The target is the N terminus of a type I restriction enzyme R protein (HSDR_N) from Bacteroidota.

Target sequence: MQDEFIIEKIENSLKSLIEKDYWLIEKDLSEQSICHKLALYIQNEFNGYDLDIDCEYNGDITRDNERKSISILKSELKALKLLKEKEENDLEKEYTNRAVFPDIIIHKRGSLKYNLCIIEVKKSSSNIPFVYDDLKLKSYTSEDYDNNLDYQIGVFVKIIVGTKPSYTLKYYKHGQEMNIPN

Starting minibinder sequence: MSRRERRRRREIRRLAAEAEAKGDLLERRRREARRSGETPEQKRRRWAEDDEIRAEIFELFVRIGPLL

The two are predicted to dock like this:
Amino acid sequence: MQDEFIIEKIENSLKSLIEKDYWLIEKDLSEQSICHKLALYIQNEFNGYDLDIDCEYNGDITRDNERKSISILKSELKALKLLKEKEENDLEKEYTNRAVFPDIIIHKRGSLKYNLCIIEVKKSSSNIPFVYDDLKLKSYTSEDYDNNLDYQIGVFVKIIVGTKPSYTLKYYKHGQEMNIPN
Amino acid sequence: MSRRERRRRREIRRLAAEAEAKGDLLERRRREARRSGETPEQKRRRWAEDDEIRAEIFELFVRIGPLL
């Protein structure tokens, strides 16, 4: 099974980030800088595979790559106070579609058939709650509603910045958070 | 172009075509599951079978990489 190989490679990449770019994490540099380095380490781990590792420009939502979207239940967004008035007033559907710009993806360019891994990164210094990232990663790996990205594994990476750099990980598959053996 | 290079390119095309066929199979299986409806048990079984097909695609990319 390939899930544990993907997981191992992601964890190796994060170990490399902490070991080789300790200063970036200790000094709490930008998420964009951290994602750039992490993506390079991921590329190294996937050397010898015919796959593409791309960054979707953290924070640059004005690009023409908005063609990625996900479907999220309106009830879930409303419970988190994230449902927009326009979406609430649309009574035809129980779900709404949201544009997304994932931080790092592992895929094959030009195809939707080979979406392997999708990664969202947050720093521990961020004031933005994880709850929306949780919904996104469930939708990225889900077949429900209009969802068609169907990534094999979703990853939430929390980078622990400051004097003791580290990270935590959550994995997602088939629209649910995974339980990962030690 | 040498004989060796022609063989290499043919092998790349063969492996890529196999991966494409497996991707098409996954799409058909997903469509059929949506149309017919699935119990939770049927969905879990299909997911396991589809995960194996995805693993086969991944192995094809492993085999293609060195030939590029």

All structures and effects reported here come from computational prediction, not from measurement.

The Ala55Leu mutant is predicted to bind less tightly than the starting design. Ala55, in the binder's second helix, only grazes target Gln2, whereas leucine packs against it. Binder Phe58 also reaches target Phe5, but binder Arg54 loses its hydrogen bond to the backbone of target Asp150. The larger side chain may shift its neighbours unfavourably, and it is not kept.

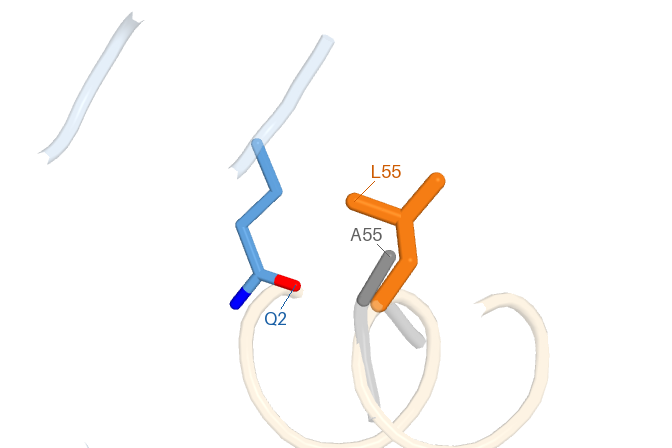
Ala55Leu beside target Gln2, with the old side chain in gray, the new one in orange and target residues in blue. In every panel, a dashed line is a polar contact in that particular model; only those that persist from model to model count as bonds in the text.

Arg46Leu leaves the binder's predicted hold on the target far looser than in the starting design. Arg46, in the second helix, forms a salt bridge with target Glu143, which leucine cannot make. The mutant cannot be placed reliably on the target, suggesting that this charge pair helps anchor the binder. Arginine is retained.

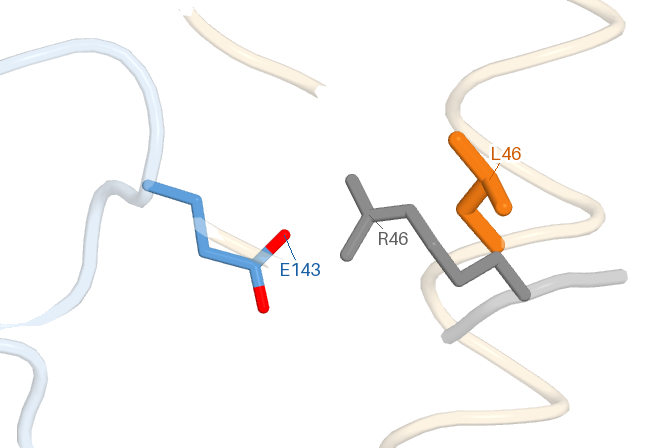
Arg46Leu and target Glu143.

Compared with the starting design, Asp51Asn/Arg54Lys/Phe58Trp produces much weaker predicted binding. In the original second helix, Asp51 pairs with target Lys173, Arg54 engages the charge and backbone of target Asp150 and lies against Gln152, and Phe58 rests on target Phe46, Leu51 and Leu116. The mutations remove a charge, shorten a basic side chain and enlarge a ring. No dependable binding geometry emerges and their effects cannot be separated, so all three are dropped.

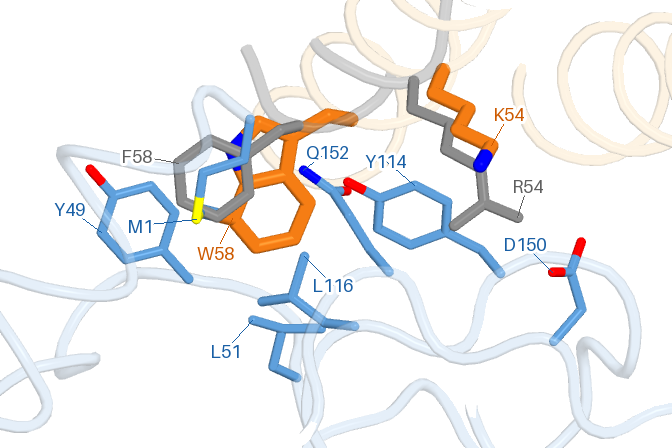
Phe58Trp and Arg54Lys, with target residues including Tyr49, Leu51, Leu116, Asp150 and Gln152.

With Glu59Asp, predicted affinity stays about where it was. Glu59, in the second helix, has no persistent target contact, and aspartate only brushes target Met1. The position appears peripheral, and the starting design remains the current lead.

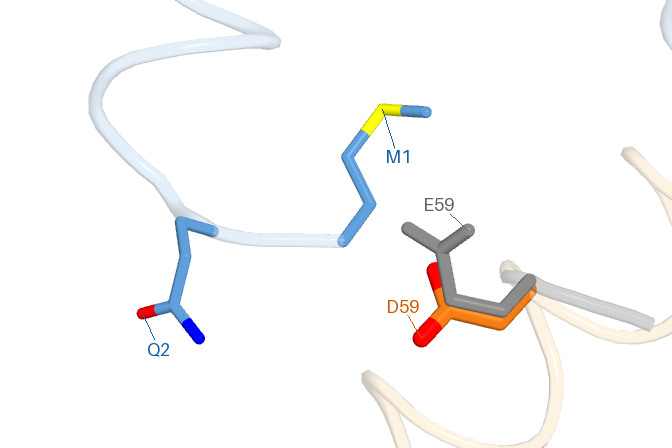
Glu59Asp near target Met1 and Gln2.

The next mutant carries Val62Ala, and its predicted affinity improves. Both valine and alanine at this second-helix position pack against target Tyr49, so the contacts do not explain the gain. A smaller side chain may let the helix settle more comfortably, and alanine also favours helical structure. This mutant becomes the current lead.

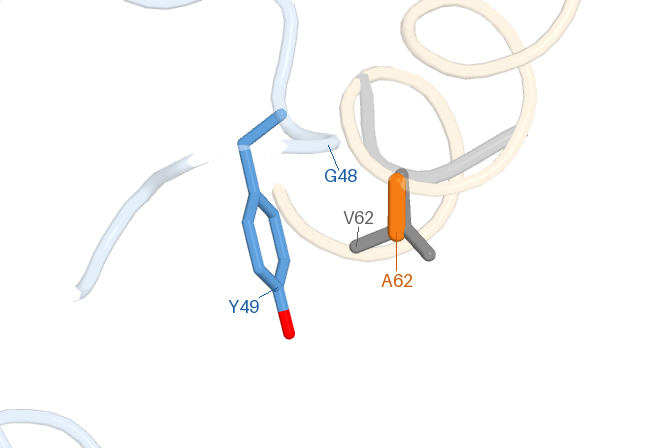
Val62Ala beside target Gly48 and Tyr49.

The Ala19Pro/Asp51Glu/Phe58Tyr mutant should bind less tightly than the current lead, according to the prediction. Pro19, in the first helix, preserves the backbone hydrogen bond to target Tyr114 and adds packing there. Glu51 keeps the salt bridge to target Lys173. Tyr58 retains target Leu51 and Leu116, meets Met1 and hydrogen-bonds to the Tyr114 backbone, but gives up the contacts that Phe58 makes in the lead with Gln2, Phe5, Phe46 and Tyr49. Binder Ala55 also loses target Gln2. A hydroxyl in this hydrophobic patch or a proline within a helix could be responsible. Neither is tested alone, and the set is discarded.

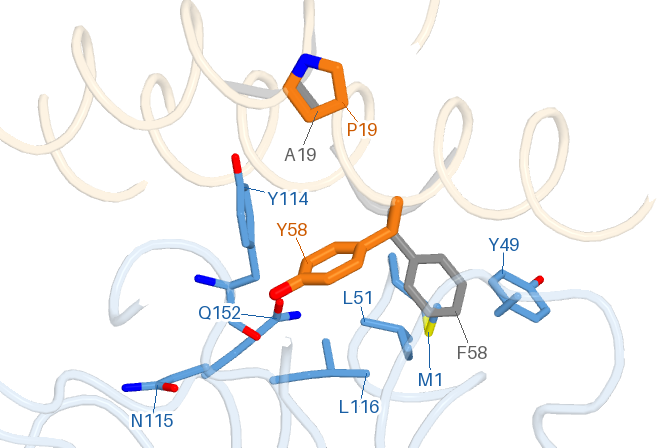
Phe58Tyr and Ala19Pro, with target residues including Met1, Leu51, Tyr114 and Leu116.

Arg30Lys leaves the predicted hold essentially as it is in the current lead. Either residue at this first-helix position packs against target Glu143. Lysine adds a salt bridge to target Asp150, while binder Arg34 loses a hydrogen bond to the backbone of target Tyr145. Both basic side chains seem to suit this acidic surface, and Arg30 stays.

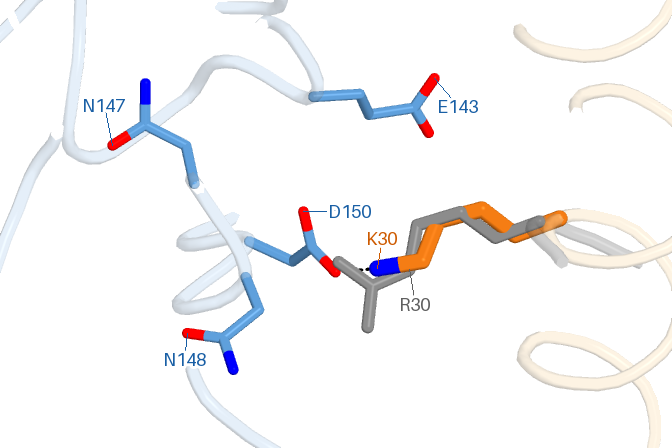
Arg30Lys among target Glu143, Asn147, Asn148 and Asp150.

Relative to the current lead, Arg54Leu produces far looser predicted binding. Leucine keeps the packing on target Gln152 and adds Gln2, but cannot reproduce arginine's hydrogen bond to the backbone of target Asp150. The first helix is affected too: binder Glu27 leaves target Lys113, binder Arg34 loses its bond to target Tyr145, and binder Glu38 approaches the like-charged target Glu143. The long, polar arginine probably helps position the whole binder, and it is retained.

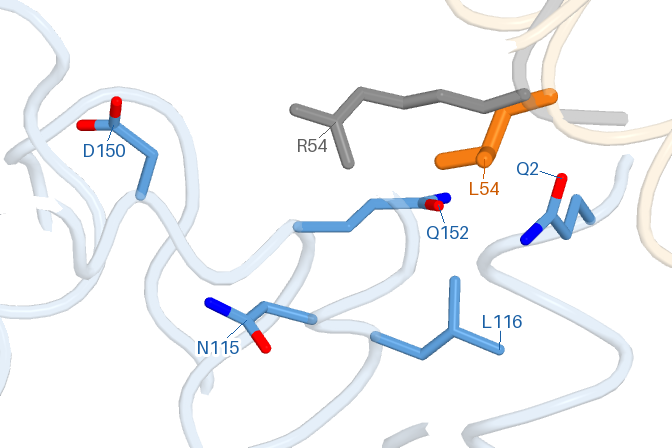
Arg54Leu, with target residues including Gln2, Asp150 and Gln152.

With Gly65Asn, the computed affinity is about that of the current lead. Gly65, late in the second helix, barely reaches the target loop from Gly48 to Asp50. Asparagine packs against target Gly48 and Tyr49 and hydrogen-bonds to the Asn47 backbone. These contacts bring no clear benefit, perhaps because they lie at the edge of the interface, and the mutation is not adopted.

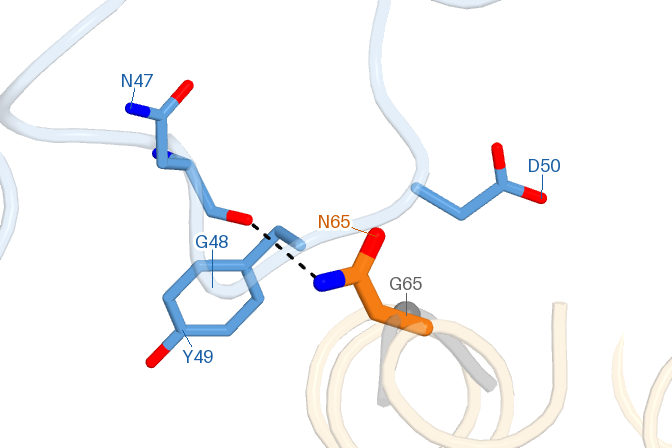
Gly65Asn beside target Asn47, Gly48, Tyr49 and Asp50.

Leu68Ile follows, and predicted affinity is maintained. The binder's final residue lies in a loop and packs against target Asp50 as either isomer. Side-chain branching seems to matter little here, and the current lead is unchanged.

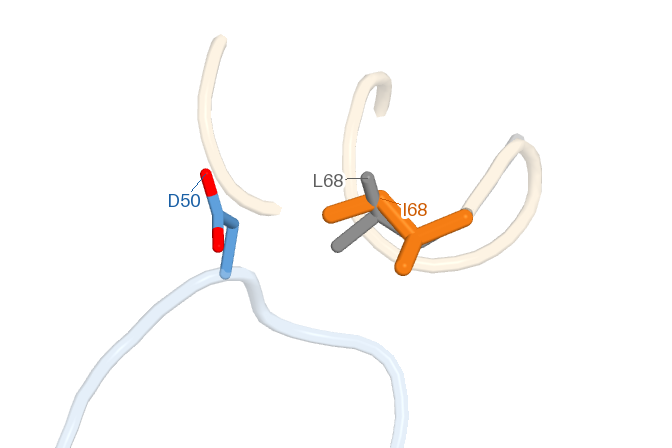
Leu68Ile and target Asp50.

The Phe58Met mutant is expected to bind about as well as the current lead. Methionine preserves packing on target Gln2, Tyr49, Leu51 and Leu116 but loses Phe5 and Phe46, while the backbone of binder Ala55 gains a hydrogen bond to target Gln2. The patch apparently accepts a flexible hydrophobic chain in place of a ring. With no gain, the mutation is not carried forward.

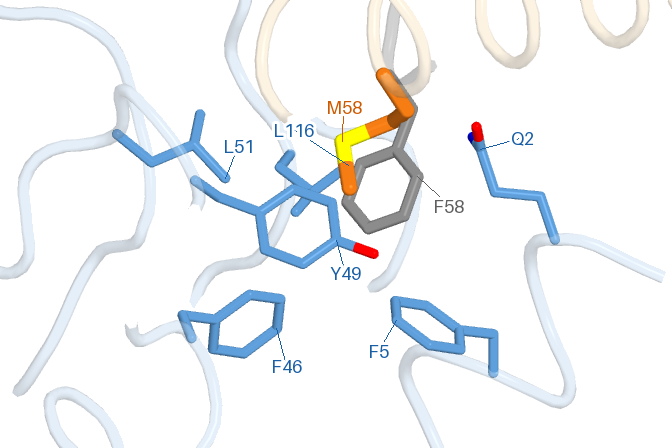
Phe58Met among target Gln2, Phe5, Phe46, Tyr49, Leu51 and Leu116.

Ile64Lys loosens the predicted hold relative to the current lead. Like isoleucine, lysine at this second-helix position packs against target Asp50, and it adds a salt bridge. However, binder Leu68 loses target Asp50 and binder Glu27 loses target Lys113. The new charge pair may not repay the disturbed packing, so Ile64 is kept.

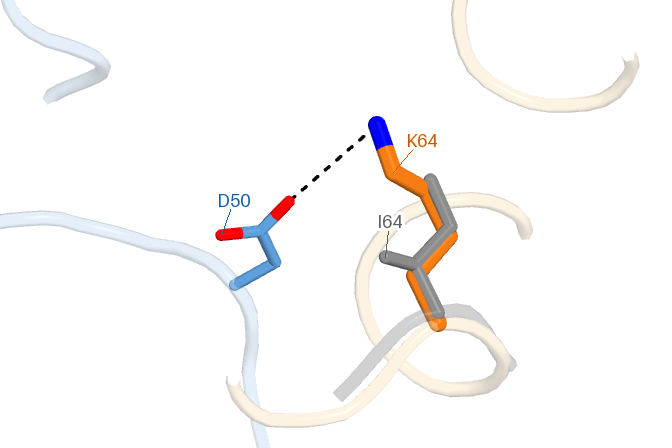
Ile64Lys and target Asp50.

Against the current lead, Ile57Thr produces roughly equivalent predicted binding. The smaller, more polar threonine still packs on target Tyr114 from the second helix, and binder Ala19 gains packing on the same residue. That extra contact may offset the loss of hydrophobic bulk in this background. The lead keeps Ile57.

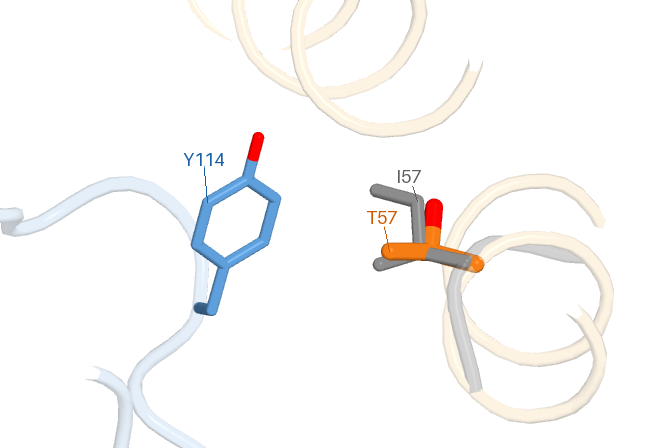
Ile57Thr against target Tyr114.

With Gly23Lys/Phe58Leu/Leu68Lys, predicted affinity rises above that of the current lead. Gly23, in the first helix, scarcely meets the target, whereas lysine packs on target Leu112 and Tyr114 and hydrogen-bonds to the backbones of Leu112 and Lys113. Leu58 keeps target Gln2, Phe5, Tyr49 and Leu116 but loses Phe46 and Leu51. Lys68 adds a salt bridge to target Asp50, although it lies near the positive target Lys108.

Elsewhere, binder Glu20 and Phe61 gain packing on target Leu112, while Glu20 loses its salt bridge to target Lys113, and the backbones of binder Ala19 and Glu20 lose their bonds to target Tyr114. Fuller coverage of this target loop is a plausible benefit, but no single mutation can be credited. The triple mutant becomes the current lead.

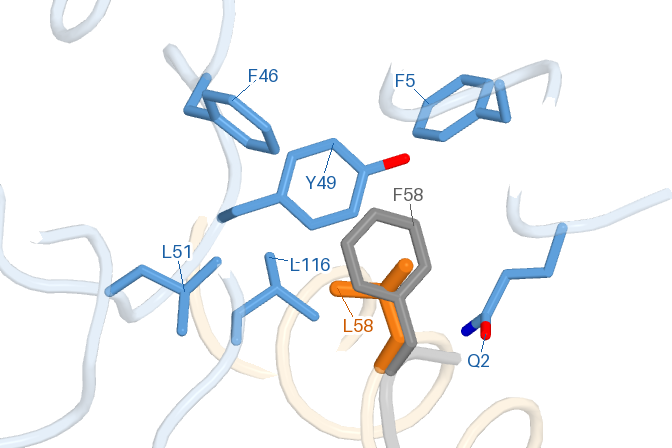
Phe58Leu among target Gln2, Phe5, Phe46, Tyr49, Leu51 and Leu116.

Next comes Arg46Gln/Arg54Met/Ala62Gly, for which predicted affinity worsens sharply. In the current lead, Arg46 pairs with target Glu143, Arg54 hydrogen-bonds to target Gln2, Tyr114 and Asp150 and packs on Gln152, and Ala62 touches target Tyr49. The mutant has no reliable placement on the target. Removing both arginines is a likely cause, given the single leucine mutants, although glycine may also destabilize the helix. None of these mutations is kept.

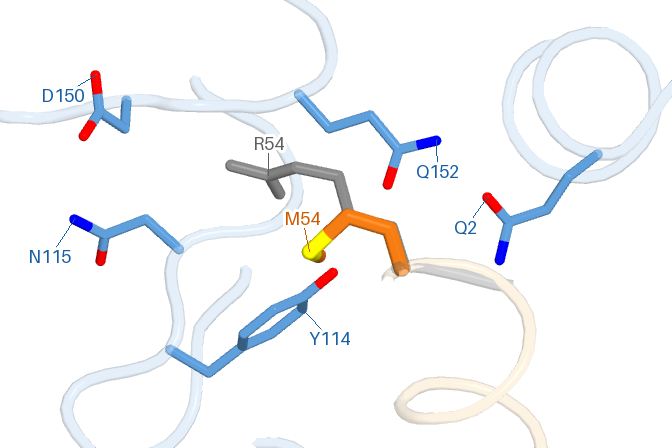
Arg54Met with the mutant superimposed on the earlier design's pose, showing target residues including Gln2, Tyr114, Asp150 and Gln152.

The Ile57Thr mutant, now made in the Lys23-containing lead, is predicted to bind less tightly than that lead. Threonine again packs on target Tyr114. This time, binder Lys23 loses its packing on that tyrosine and its hydrogen bond to target Leu112, though it gains packing on Lys113, and binder Arg30 loses a bond to the backbone of target Asn147. Positions 23 and 57 share the same tyrosine, which may explain why a previously neutral mutation now carries a cost. Ile57 stays.

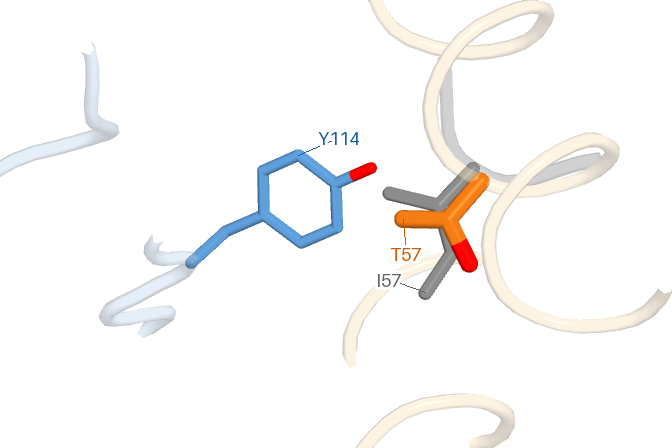
Ile57Thr and target Tyr114.

Lys23Met tightens the predicted hold relative to the current lead. Methionine preserves packing on target Leu112 and Tyr114 while giving up lysine's hydrogen bonds to the target backbone. Binder Glu27 gains a salt bridge to target Lys113, although like charges also draw closer, binder Arg54 loses its bond to target Asp150 and binder Phe61 leaves target Leu112. The result suggests that nonpolar packing matters more at position 23 than hydrogen bonding, and removing a positive charge beside target Lys113 may help. The mutation is kept.

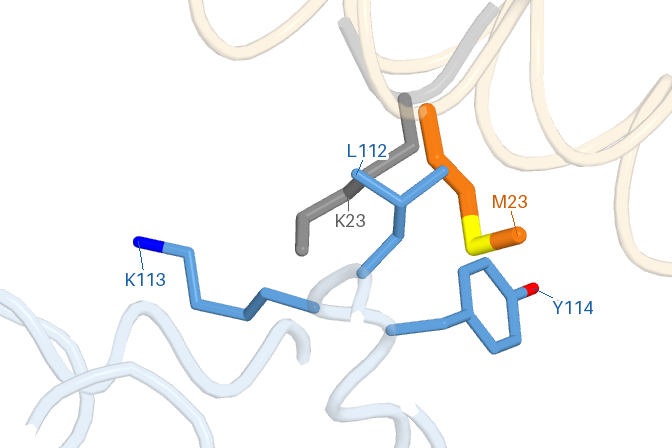
Lys23Met beside target Leu112, Lys113 and Tyr114.

This mutant, Gly23Met/Phe58Leu/Val62Ala/Leu68Lys relative to the starting design, is the best overall, with a confidently modelled interface and far stronger predicted binding than the start.

Final sequence: MSRRERRRRREIRRLAAEAEAKMDLLERRRREARRSGETPEQKRRRWAEDDEIRAEILELFARIGPLK

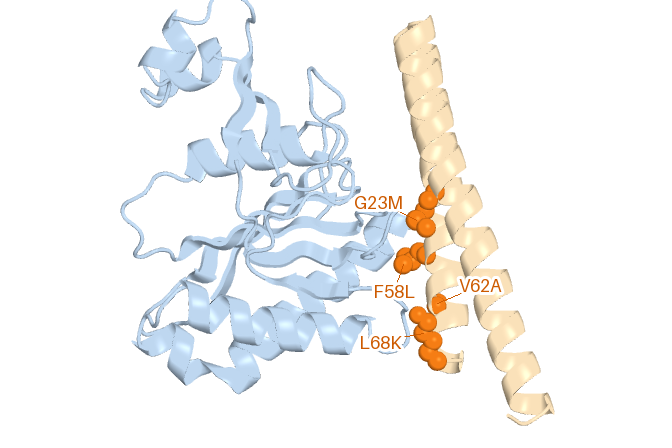
The final complex, with the target in pale blue, the binder in pale orange and side chains that differ from the start as orange spheres.

The predictions favour a binder that combines polar anchors with well-fitted hydrophobic packing. Arginine is preferred at binder position 46, opposite target Glu143, and at position 54, beside target Gln152 and Tyr114. Target Leu112 and Tyr114 are best covered by methionine at position 23, with isoleucine at 57 supporting the tyrosine. Position 58 accepts leucine, methionine or phenylalanine against the patch around target Tyr49, while alanine is favoured at 55 and 62. Position 30 takes either arginine or lysine. Binder Trp47 on target His174, Asp51 on target Lys173 and Phe61 on target Asp50, Leu51 and Tyr114 persist from start to finish, although their individual contributions are untested.

The predictions argue against replacing either anchoring arginine with a nonpolar residue, putting leucine at 55, or exchanging Ile64 for lysine to gain a salt bridge. Tyrosine and tryptophan at 58 and proline at 19 warrant caution, but appear only in combined mutants. The conservative changes at 59 and 68 and the added contacts at 65 offer little predicted benefit, and a mutation that is neutral in one background needs checking again once its neighbours change.